How does an antibody grip a surface that is part greasy, part charged? The target here, a LytR/CpsA/Psr regulator C-terminal domain-containing protein, offers strands and loops where small hydrophobic side chains sit among hydroxyls, acids and an arginine. Covering the greasy spots is favorable, but any polar group buried along with them needs a partner to replace the water it loses.

The target sequence: MPRTSIPVTKLSDAGVVDPVEQNGDPVNQHALANTGKTVLRVRNAHATLARTLTLVTPVTVGGKAVADTVVSVPATSTRTFGDLSRALYGTNVPVDVETSGLKLVAFEP

The starting antibody Fv, with its VH and VL chains: VH: QVQLVQSGAEVKKPGASVKVSCKAFGYFGSIPYLHWVRQAPGQGLEWVGWIDIKSGDTNYAQKFQGRVTMTRDTSISTAYMELSRLRSDDTAVYYCARQHILRKYLDIWGQGTMVTVSS VL: DIQMTQSPSSVSASVGDRVTIACRASESIDNDLNWYQQRPGKAPQLLIYAAVVLKSGVPSRFSGSGSGTDFTLTINSLQPEDFATYYCQQKHQLPLTFGGGTKLEIK

A model of the two together, with the target as the first chain:
Amino acid sequence: MPRTSIPVTKLSDAGVVDPVEQNGDPVNQHALANTGKTVLRVRNAHATLARTLTLVTPVTVGGKAVADTVVSVPATSTRTFGDLSRALYGTNVPVDVETSGLKLVAFEP
Amino acid sequence: QVQLVQSGAEVKKPGASVKVSCKAFGYFGSIPYLHWVRQAPGQGLEWVGWIDIKSGDTNYAQKFQGRVTMTRDTSISTAYMELSRLRSDDTAVYYCARQHILRKYLDIWGQGTMVTVSS
Amino acid sequence: DIQMTQSPSSVSASVGDRVTIACRASESIDNDLNWYQQRPGKAPQLLIYAAVVLKSGVPSRFSGSGSGTDFTLTINSLQPEDFATYYCQQKHQLPLTFGGGTKLEIK
Repeated sequence: MPRTSIPVTKLSDAGVVDPVEQNGDPVNQHALANTGKTVLRVRNAHATLARTLTLVTPVTVGGKAVADTVVSVPATSTRTFGDLSRALYGTNVPVDVETSGLKLVAFEP
Repeated sequence: QVQLVQSGAEVKKPGASVKVSCKAFGYFGSIPYLHWVRQAPGQGLEWVGWIDIKSGDTNYAQKFQGRVTMTRDTSISTAYMELSRLRSDDTAVYYCARQHILRKYLDIWGQGTMVTVSS
Repeated sequence: DIQMTQSPSSVSASVGDRVTIACRASESIDNDLNWYQQRPGKAPQLLIYAAVVLKSGVPSRFSGSGSGTDFTLTINSLQPEDFATYYCQQKHQLPLTFGGGTKLEIK
């Protein structure tokens, strides 16, 4: 099953219009194009329940699997991810969401 | 793999309390939440509540608030559910179940503990 | 609380039949729906999560569909081991709630 791409908005010194949030896709899950400077912002729209987001690390280091980054996003809160080194996350990061209530935006400088 | 093994069947009189145990084998420290779900004979499933294994924090269904207490002892990988002021309609099989860390469904269930409340 | 309504409450069917079970939520639960199978005398086991995603190891004859308020579990080509009770369950908000169950019996 192909993952749903997360649109990446390129930033500029002219400013950009804040992009429309993408609903999480818990059926197909997501893929994020990663330059190493890509930023992912995740908002949990649920009023009371924390929801889980996973940044999957498919690359190996020395033939060993690297542990995924698993984050619990509290209700009504936002988490912003950066420093996604290509050595650990690759150039196409699988992003798993628990529910469609996780809202996604991505940027690159 | 994690296995959940529950304590044996209990027979109680109305007004008494019961404490059911749920021992984890494999890896207790990775369980984010442990749920308790009951099933009266011939009936459907009813959620009682959950306990956060790491913090000890709990959340109970309103129906059980004030009568149920969920605890855990991480040193022996065991969780407990105590139900007080028992009534005949508390007669049920009580299950503990692990919440899947990512998808939050109940992925591993104990074998169930029959609690019979009779006068 | 979110009420989960299952229908039918029971169904008689033969090996090889196609069976469909409905589940309705009292308000939108997005894709926050699970399906469980419970064989007699056993604890429930997960079949489907996120309304449509089969748990690893579940036979492909099981499928889920729907989102929002109306959901369906379908079993194609019923096998002897499929005679059990099926429950839907929402995880959209606390308290967690289950449907009343659908008992699938051999004809």

Binder residues carry a VH or VL prefix, and numbering runs sequentially along each chain rather than following an antibody scheme. Each step makes one or more swaps in the running best, initially this Fv. Every structure and every effect on binding below is computed, not measured.

## Step 1: VH Leu102→Lys

VH Leu102, in CDR-H3, rests against target Val70. Would lysine make the binder better? Probably not; it looks far worse. No reliable binding pose emerges. In this setting, the swap may give up a hydrophobic contact without securing a partner for the new charge.

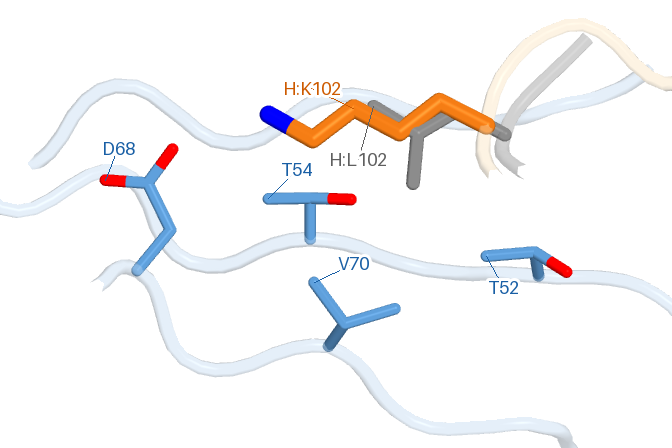
VH Leu102→Lys overlaid on the earlier pose, with the old side chain gray, the new one orange, and target Thr52, Thr54, Asp68 and Val70 blue. Only one of the repeated predictions is pictured each time, with dashes for its possible hydrogen bonds; a bond that most other predictions lack is treated as absent in the text.

## Step 2: VL Asn31→Asp

VL Asn31, in CDR-L1, grazes target Pro26. Does aspartate gain or lose predicted affinity? Neither, so asparagine stays. The aspartate hydrogen-bonds to target Ser100 and VL Ala50 settles against target Pro26, but VL Asp32 loses its packing with target Thr99. These changes may cancel.

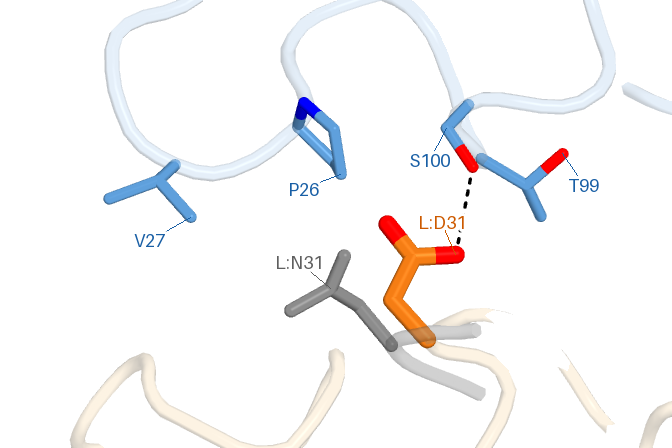
VL Asn31→Asp beside target Pro26, Val27, Thr99 and Ser100.

## Step 3: VH Arg103→Tyr + VL Asn31→Asp + VL Val52→Met

VH Arg103 forms a salt bridge with target Asp96, VL Asn31 brushes target Pro26, and VL Val52 leans on target Val27. Is the triple variant a stronger or weaker binder? Stronger, by prediction, and it becomes the running best.

The tyrosine trades the salt bridge for packing against target Glu98, the aspartate hydrogen-bonds to target Ser100's backbone and side chain, and the methionine keeps the Val27 contact. The shifts at VL Ala50 and VL Asp32 recur, and VL His92 loses a backbone hydrogen bond to target Arg51. Aspartate alone is neutral, so the gain probably needs at least one of the other swaps.

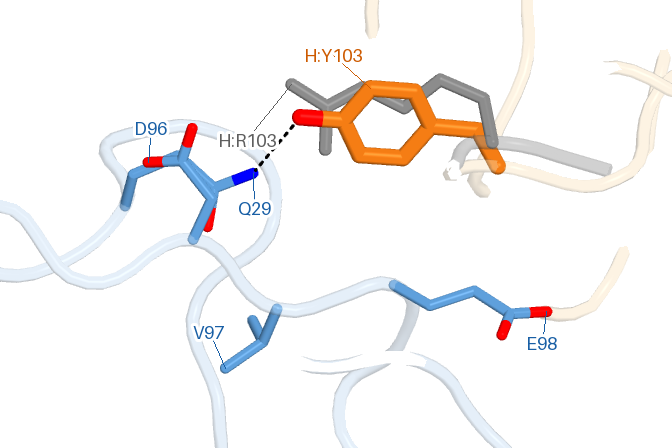
VH Arg103→Tyr near target Gln29, Asp96, Val97 and Glu98.

## Step 4: VL Lys91→Tyr

VL Lys91, in CDR-L3, forms a salt bridge with target Glu98 and a backbone hydrogen bond to target Arg51, whose like charge lies close. Is tyrosine an improvement? No, it is a large predicted setback, with no convincing pose. The salt bridge may be worth more than any relief from repulsion, or the ring may not fit.

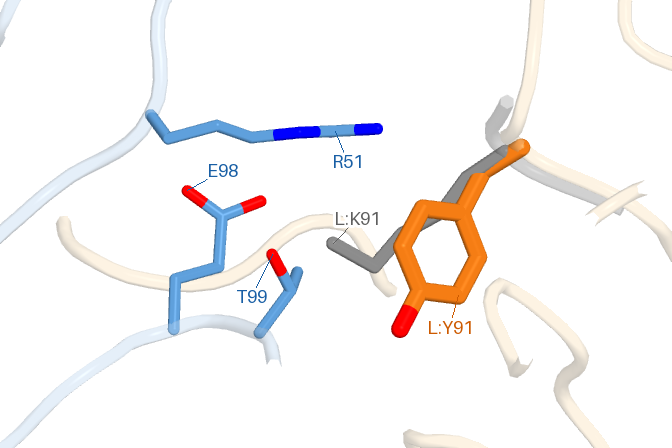
VL Lys91→Tyr overlaid on the earlier pose, with target Arg51, Glu98 and Thr99.

## Step 5: VH Leu102→Met + VL Asp31→Gln + VL Val53→Tyr

VH Leu102 touches target Val70, VL Asp31 hydrogen-bonds to target Ser100, and VL Val53 sits against target Val27. Would these longer side chains help? Probably not; they look far worse. The complex cannot be placed reliably, and no single swap can take the blame.

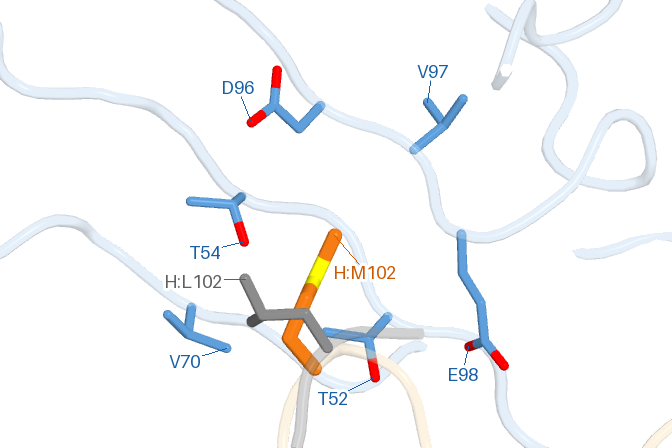
VH Leu102→Met near target Thr52, Thr54, Val70 and Asp96.

## Step 6: VH Lys104→Glu

VH Lys104 lies along target Glu98, pairs with its charge, and hydrogen-bonds to the backbone of target Ala50. Does reversing the charge gain or lose affinity? The prediction is a heavy loss, without a dependable pose. Glutamate would likely repel Glu98, and its side chain cannot donate that hydrogen bond.

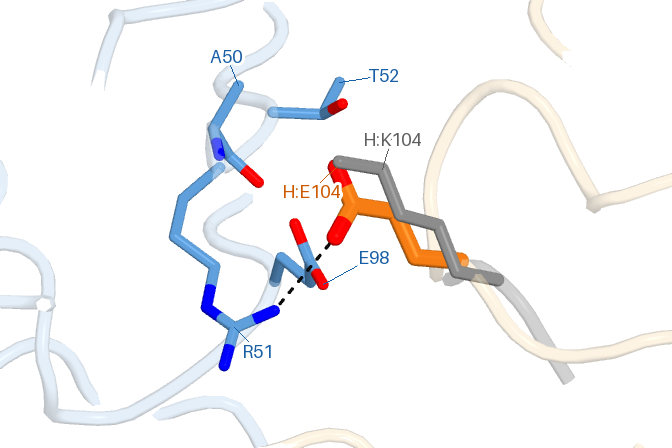
VH Lys104→Glu beside target Ala50, Arg51, Thr52 and Glu98.

## Step 7: VH Ile101→Leu + VH Tyr103→Ser + VH Lys104→Arg

VH Ile101 skims target Thr52, VH Tyr103 rests on target Glu98, and VH Lys104 links target Glu98 and Ala50. Is this reworked loop stronger or weaker? Far weaker in the model, with no settled pose. Keeping the positive charge is not enough here, though the three effects cannot be separated.

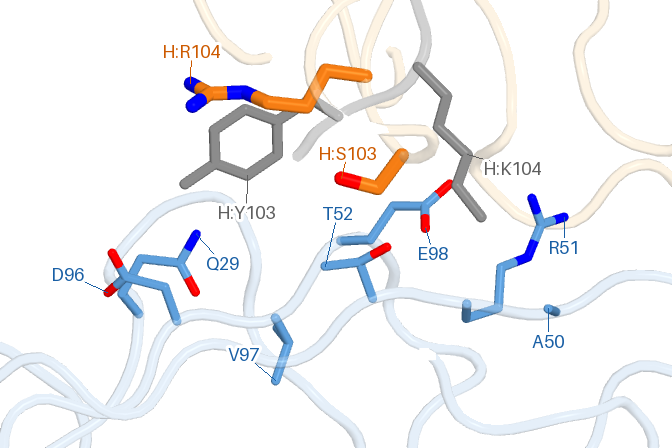
VH Tyr103→Ser + VH Lys104→Arg overlaid on the earlier pose, near target Ala50, Asp96 and Glu98.

## Step 8: VL Leu94→Thr

VL Leu94 meets target Leu49. Is the smaller, more polar threonine an improvement? No, it is predicted to be on par, and leucine stays. Threonine makes no lasting target contact, while VL Asp31 gains packing with target Thr99. Either the leucine pair matters little or the new contact compensates.

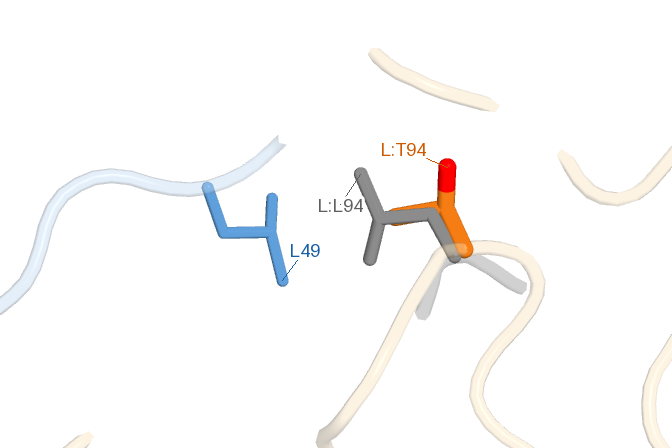
VL Leu94→Thr next to target Leu49.

## Step 9: VL Met52→Trp

VL Met52, in CDR-L2, lies against target Val27. Would tryptophan make the binder better? Probably not; it looks much worse, and its placement is uncertain. A rigid double ring may be too bulky for a spot that accepts valine or flexible methionine.

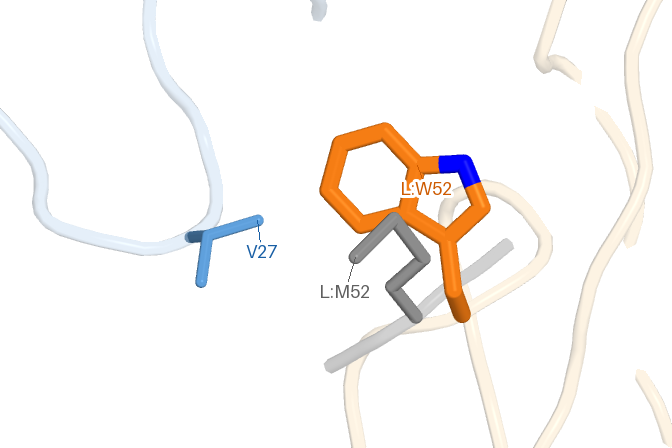
VL Met52→Trp next to target Val27.

## Step 10: VL Val53→Ile

VL Val53 also contacts target Val27. Does isoleucine, just one carbon larger, gain or lose affinity? Predicted affinity drops sharply, and no trustworthy pose remains. Since both side chains are hydrophobic, crowding is the likely explanation.

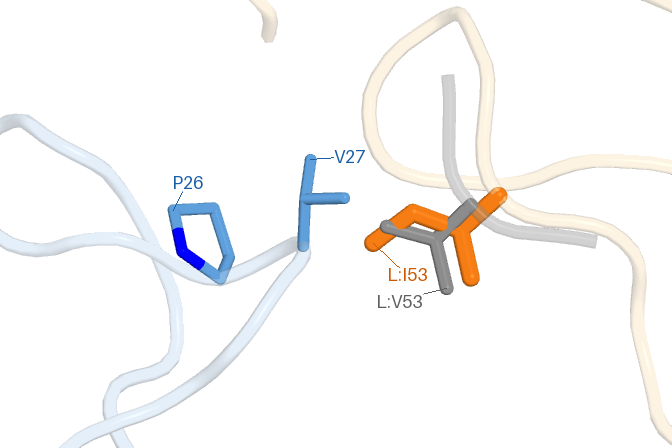
VL Val53→Ile beside target Pro26 and Val27.

## Step 11: VL His92→Lys

VL His92 nestles against target His46 and makes a backbone hydrogen bond to it. Is the lysine variant stronger or weaker? Much weaker, as modelled, with no clear pose. Losing the ring may cost packing, and another positive charge near target Arg51 could be unwelcome.

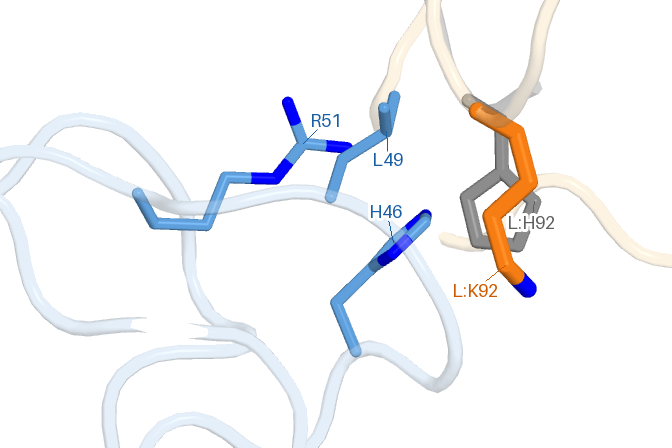
VL His92→Lys near target His46, Leu49 and Arg51.

## Step 12: VH Tyr103→Arg + VL Val53→Leu + VL His92→Tyr

The old residues touch target Glu98, Val27 and His46, respectively. Is replacing all three an improvement? No, predicted binding is far worse, and the pose is unresolved. Extra bulk at VL position 53 is a suspect, given step 10, but the other swaps could be responsible too.

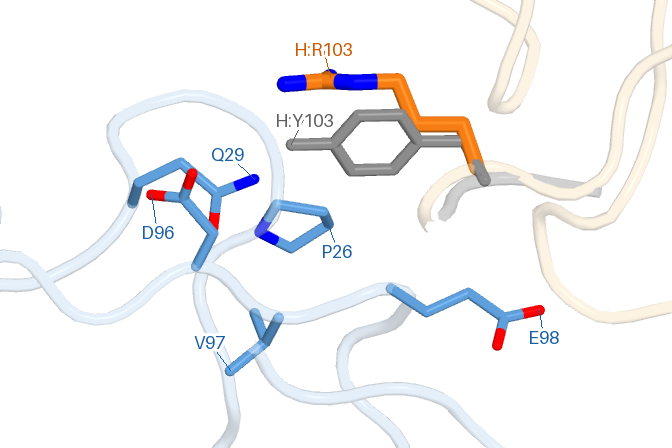
VH Tyr103→Arg near target Gln29, Asp96, Val97 and Glu98.

## Step 13: VH Ile101→Asn

VH Ile101 makes only glancing contact with target Thr52. Would asparagine do better? Probably not; it looks worse. It brushes target Thr52 and Val70, while VH Tyr103 loses its packing against target Glu98. Isoleucine may help shape the loop, which would make it more valuable than its light contact suggests.

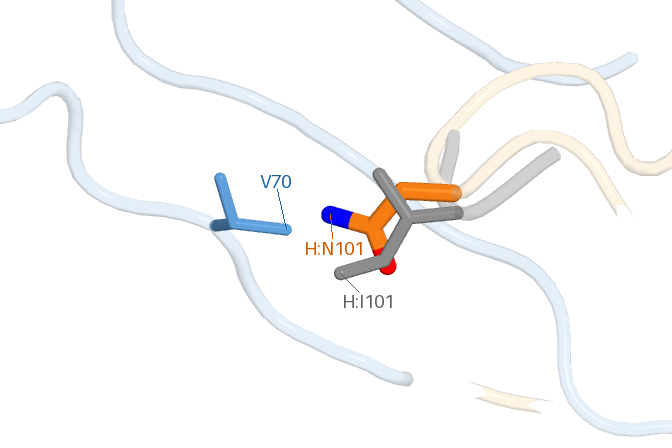
VH Ile101→Asn next to target Val70.

## Step 14: VH Lys104→Asn

VH Lys104 still holds target Glu98 and the backbone of target Ala50. Does neutral asparagine gain or lose affinity? It is expected to lose a great deal, and yields no reliable pose. Alongside step 6, this suggests that avoiding repulsion is not enough: the position needs lysine's charge, reach or both.

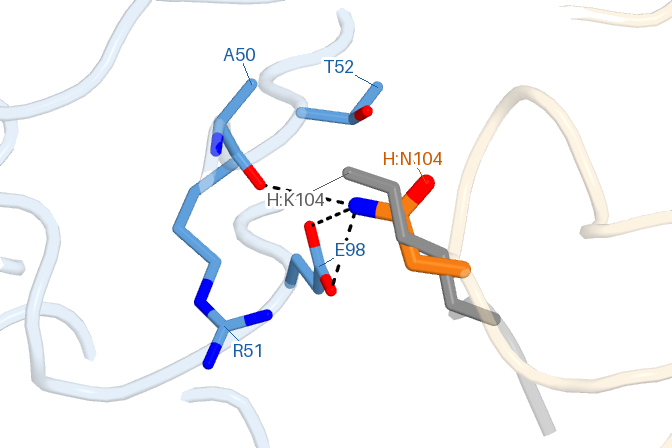
VH Lys104→Asn beside target Ala50, Arg51, Thr52 and Glu98.

## Step 15: VL Val53→Thr

VL Val53 presses on target Val27, and threonine keeps its shape while replacing a methyl with a hydroxyl. Is the result stronger or weaker? Far weaker, by prediction, with no credible pose. The hydroxyl may be forced into a tight, greasy spot without a partner.

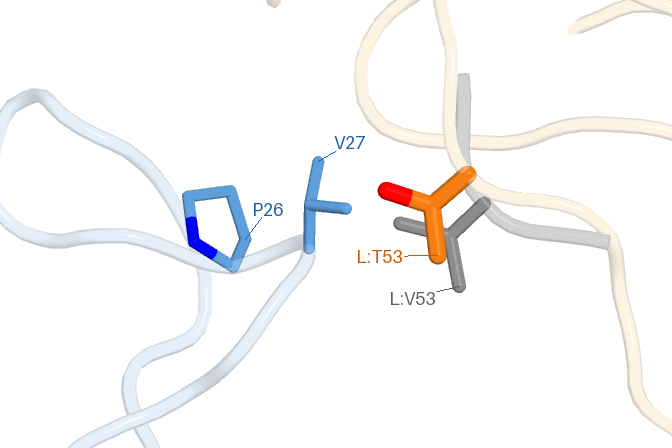
VL Val53→Thr beside target Pro26 and Val27.

## Step 16: VL Val53→Ala

Alanine trims VL Val53, still against target Val27, to a single methyl. Is that an improvement? Yes, a predicted improvement, and the new running best. Alanine still reaches Val27, although VH Tyr103 loses its packing with target Glu98 and VL Lys91 its backbone hydrogen bond to target Arg51. The contacts alone do not explain the gain, but relief of crowding would fit the isoleucine and threonine results.

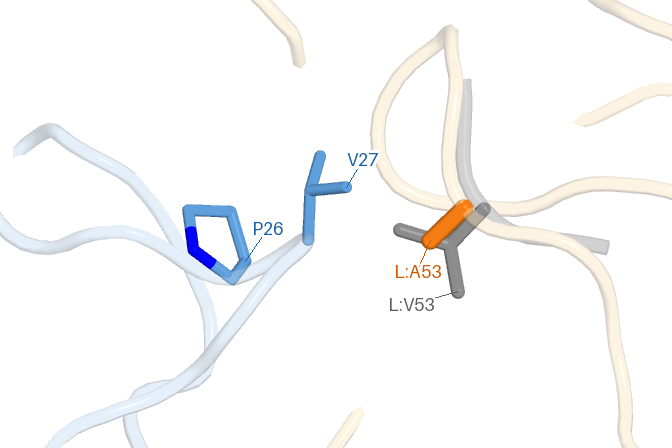
VL Val53→Ala beside target Pro26 and Val27.

## Step 17: VH Leu102→Lys

VH Leu102 now only grazes target Thr52, Thr54 and Glu98. Would lysine make this version better? Probably, yes, and it is carried forward. The lysine lies against target Thr54 and Asp96 and forms a salt bridge with Asp96.

Why the contrast with step 1? There, leucine has a Val70 contact to lose, and VH Arg103 already pairs with target Asp96. Here, leucine touches little and the arginine is gone, plausibly leaving the acid free for lysine.

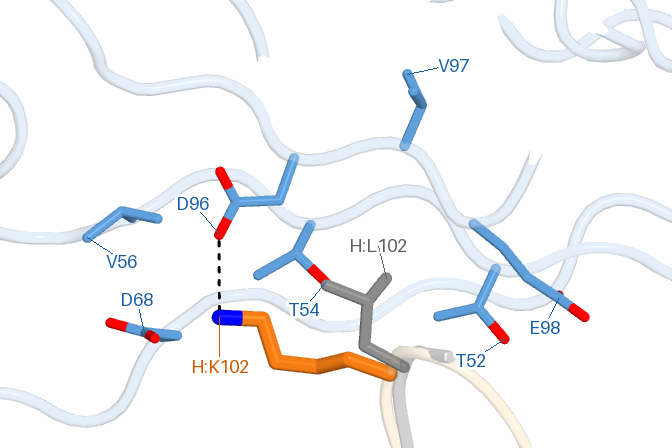
VH Leu102→Lys near target Thr54, Asp68, Asp96 and Glu98.

## Step 18: VH Tyr103→Asn

VH Tyr103 now hydrogen-bonds to target Asp96. Does asparagine gain or lose affinity? It loses predicted affinity, so tyrosine stays. Asparagine merely skims target Gln29, Val97 and Glu98. VH Lys102 gains a salt bridge to target Asp68 but loses its packing with Asp96. Tyrosine's length may both reach the acid and help position its neighbor.

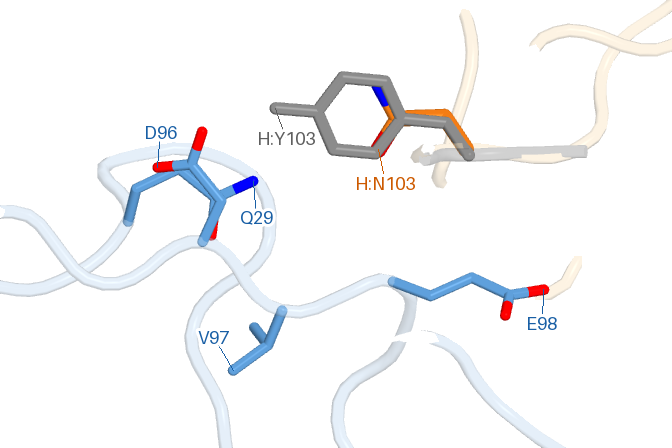
VH Tyr103→Asn near target Gln29, Asp96, Val97 and Glu98.

## What this target wants

The overall best comes from step 17 and carries VH Leu102→Lys + VH Arg103→Tyr + VL Asn31→Asp + VL Val52→Met + VL Val53→Ala. It is predicted to bind far better than the start, with a confidently modelled interface.

Its sequence: VH: QVQLVQSGAEVKKPGASVKVSCKAFGYFGSIPYLHWVRQAPGQGLEWVGWIDIKSGDTNYAQKFQGRVTMTRDTSISTAYMELSRLRSDDTAVYYCARQHIKYKYLDIWGQGTMVTVSS VL: DIQMTQSPSSVSASVGDRVTIACRASESIDDDLNWYQQRPGKAPQLLIYAAMALKSGVPSRFSGSGSGTDFTLTINSLQPEDFATYYCQQKHQLPLTFGGGTKLEIK

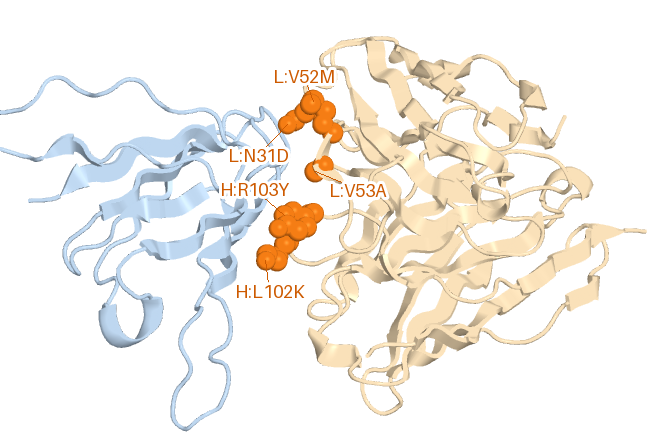
The whole final complex, with the target pale blue, the binder pale orange, and side chains that differ from the start as orange spheres.

The predictions favor well-placed lysines facing the target's acids: VH Lys104 and VL Lys91 at Glu98, and VH Lys102 at Asp96. That last lysine pays off in a design where VH Tyr103 offers Asp96 a neutral hydrogen bond. Around them, VL Asp32 pairs with target Arg51, VL Asp31 hydrogen-bonds to target Ser100, and VL His92 makes a backbone hydrogen bond to target His46.

For the greasy spots, they favor modest nonpolar side chains: VH Ile101 on target Val70, VL Ala50 on target Pro26 and VL Ala53 on target Val27. They argue against bulk or polarity at VL 53, tryptophan at VL 52, lysine at VL 92, asparagine at VH 101 or 103, and giving up either lysine that holds target Glu98.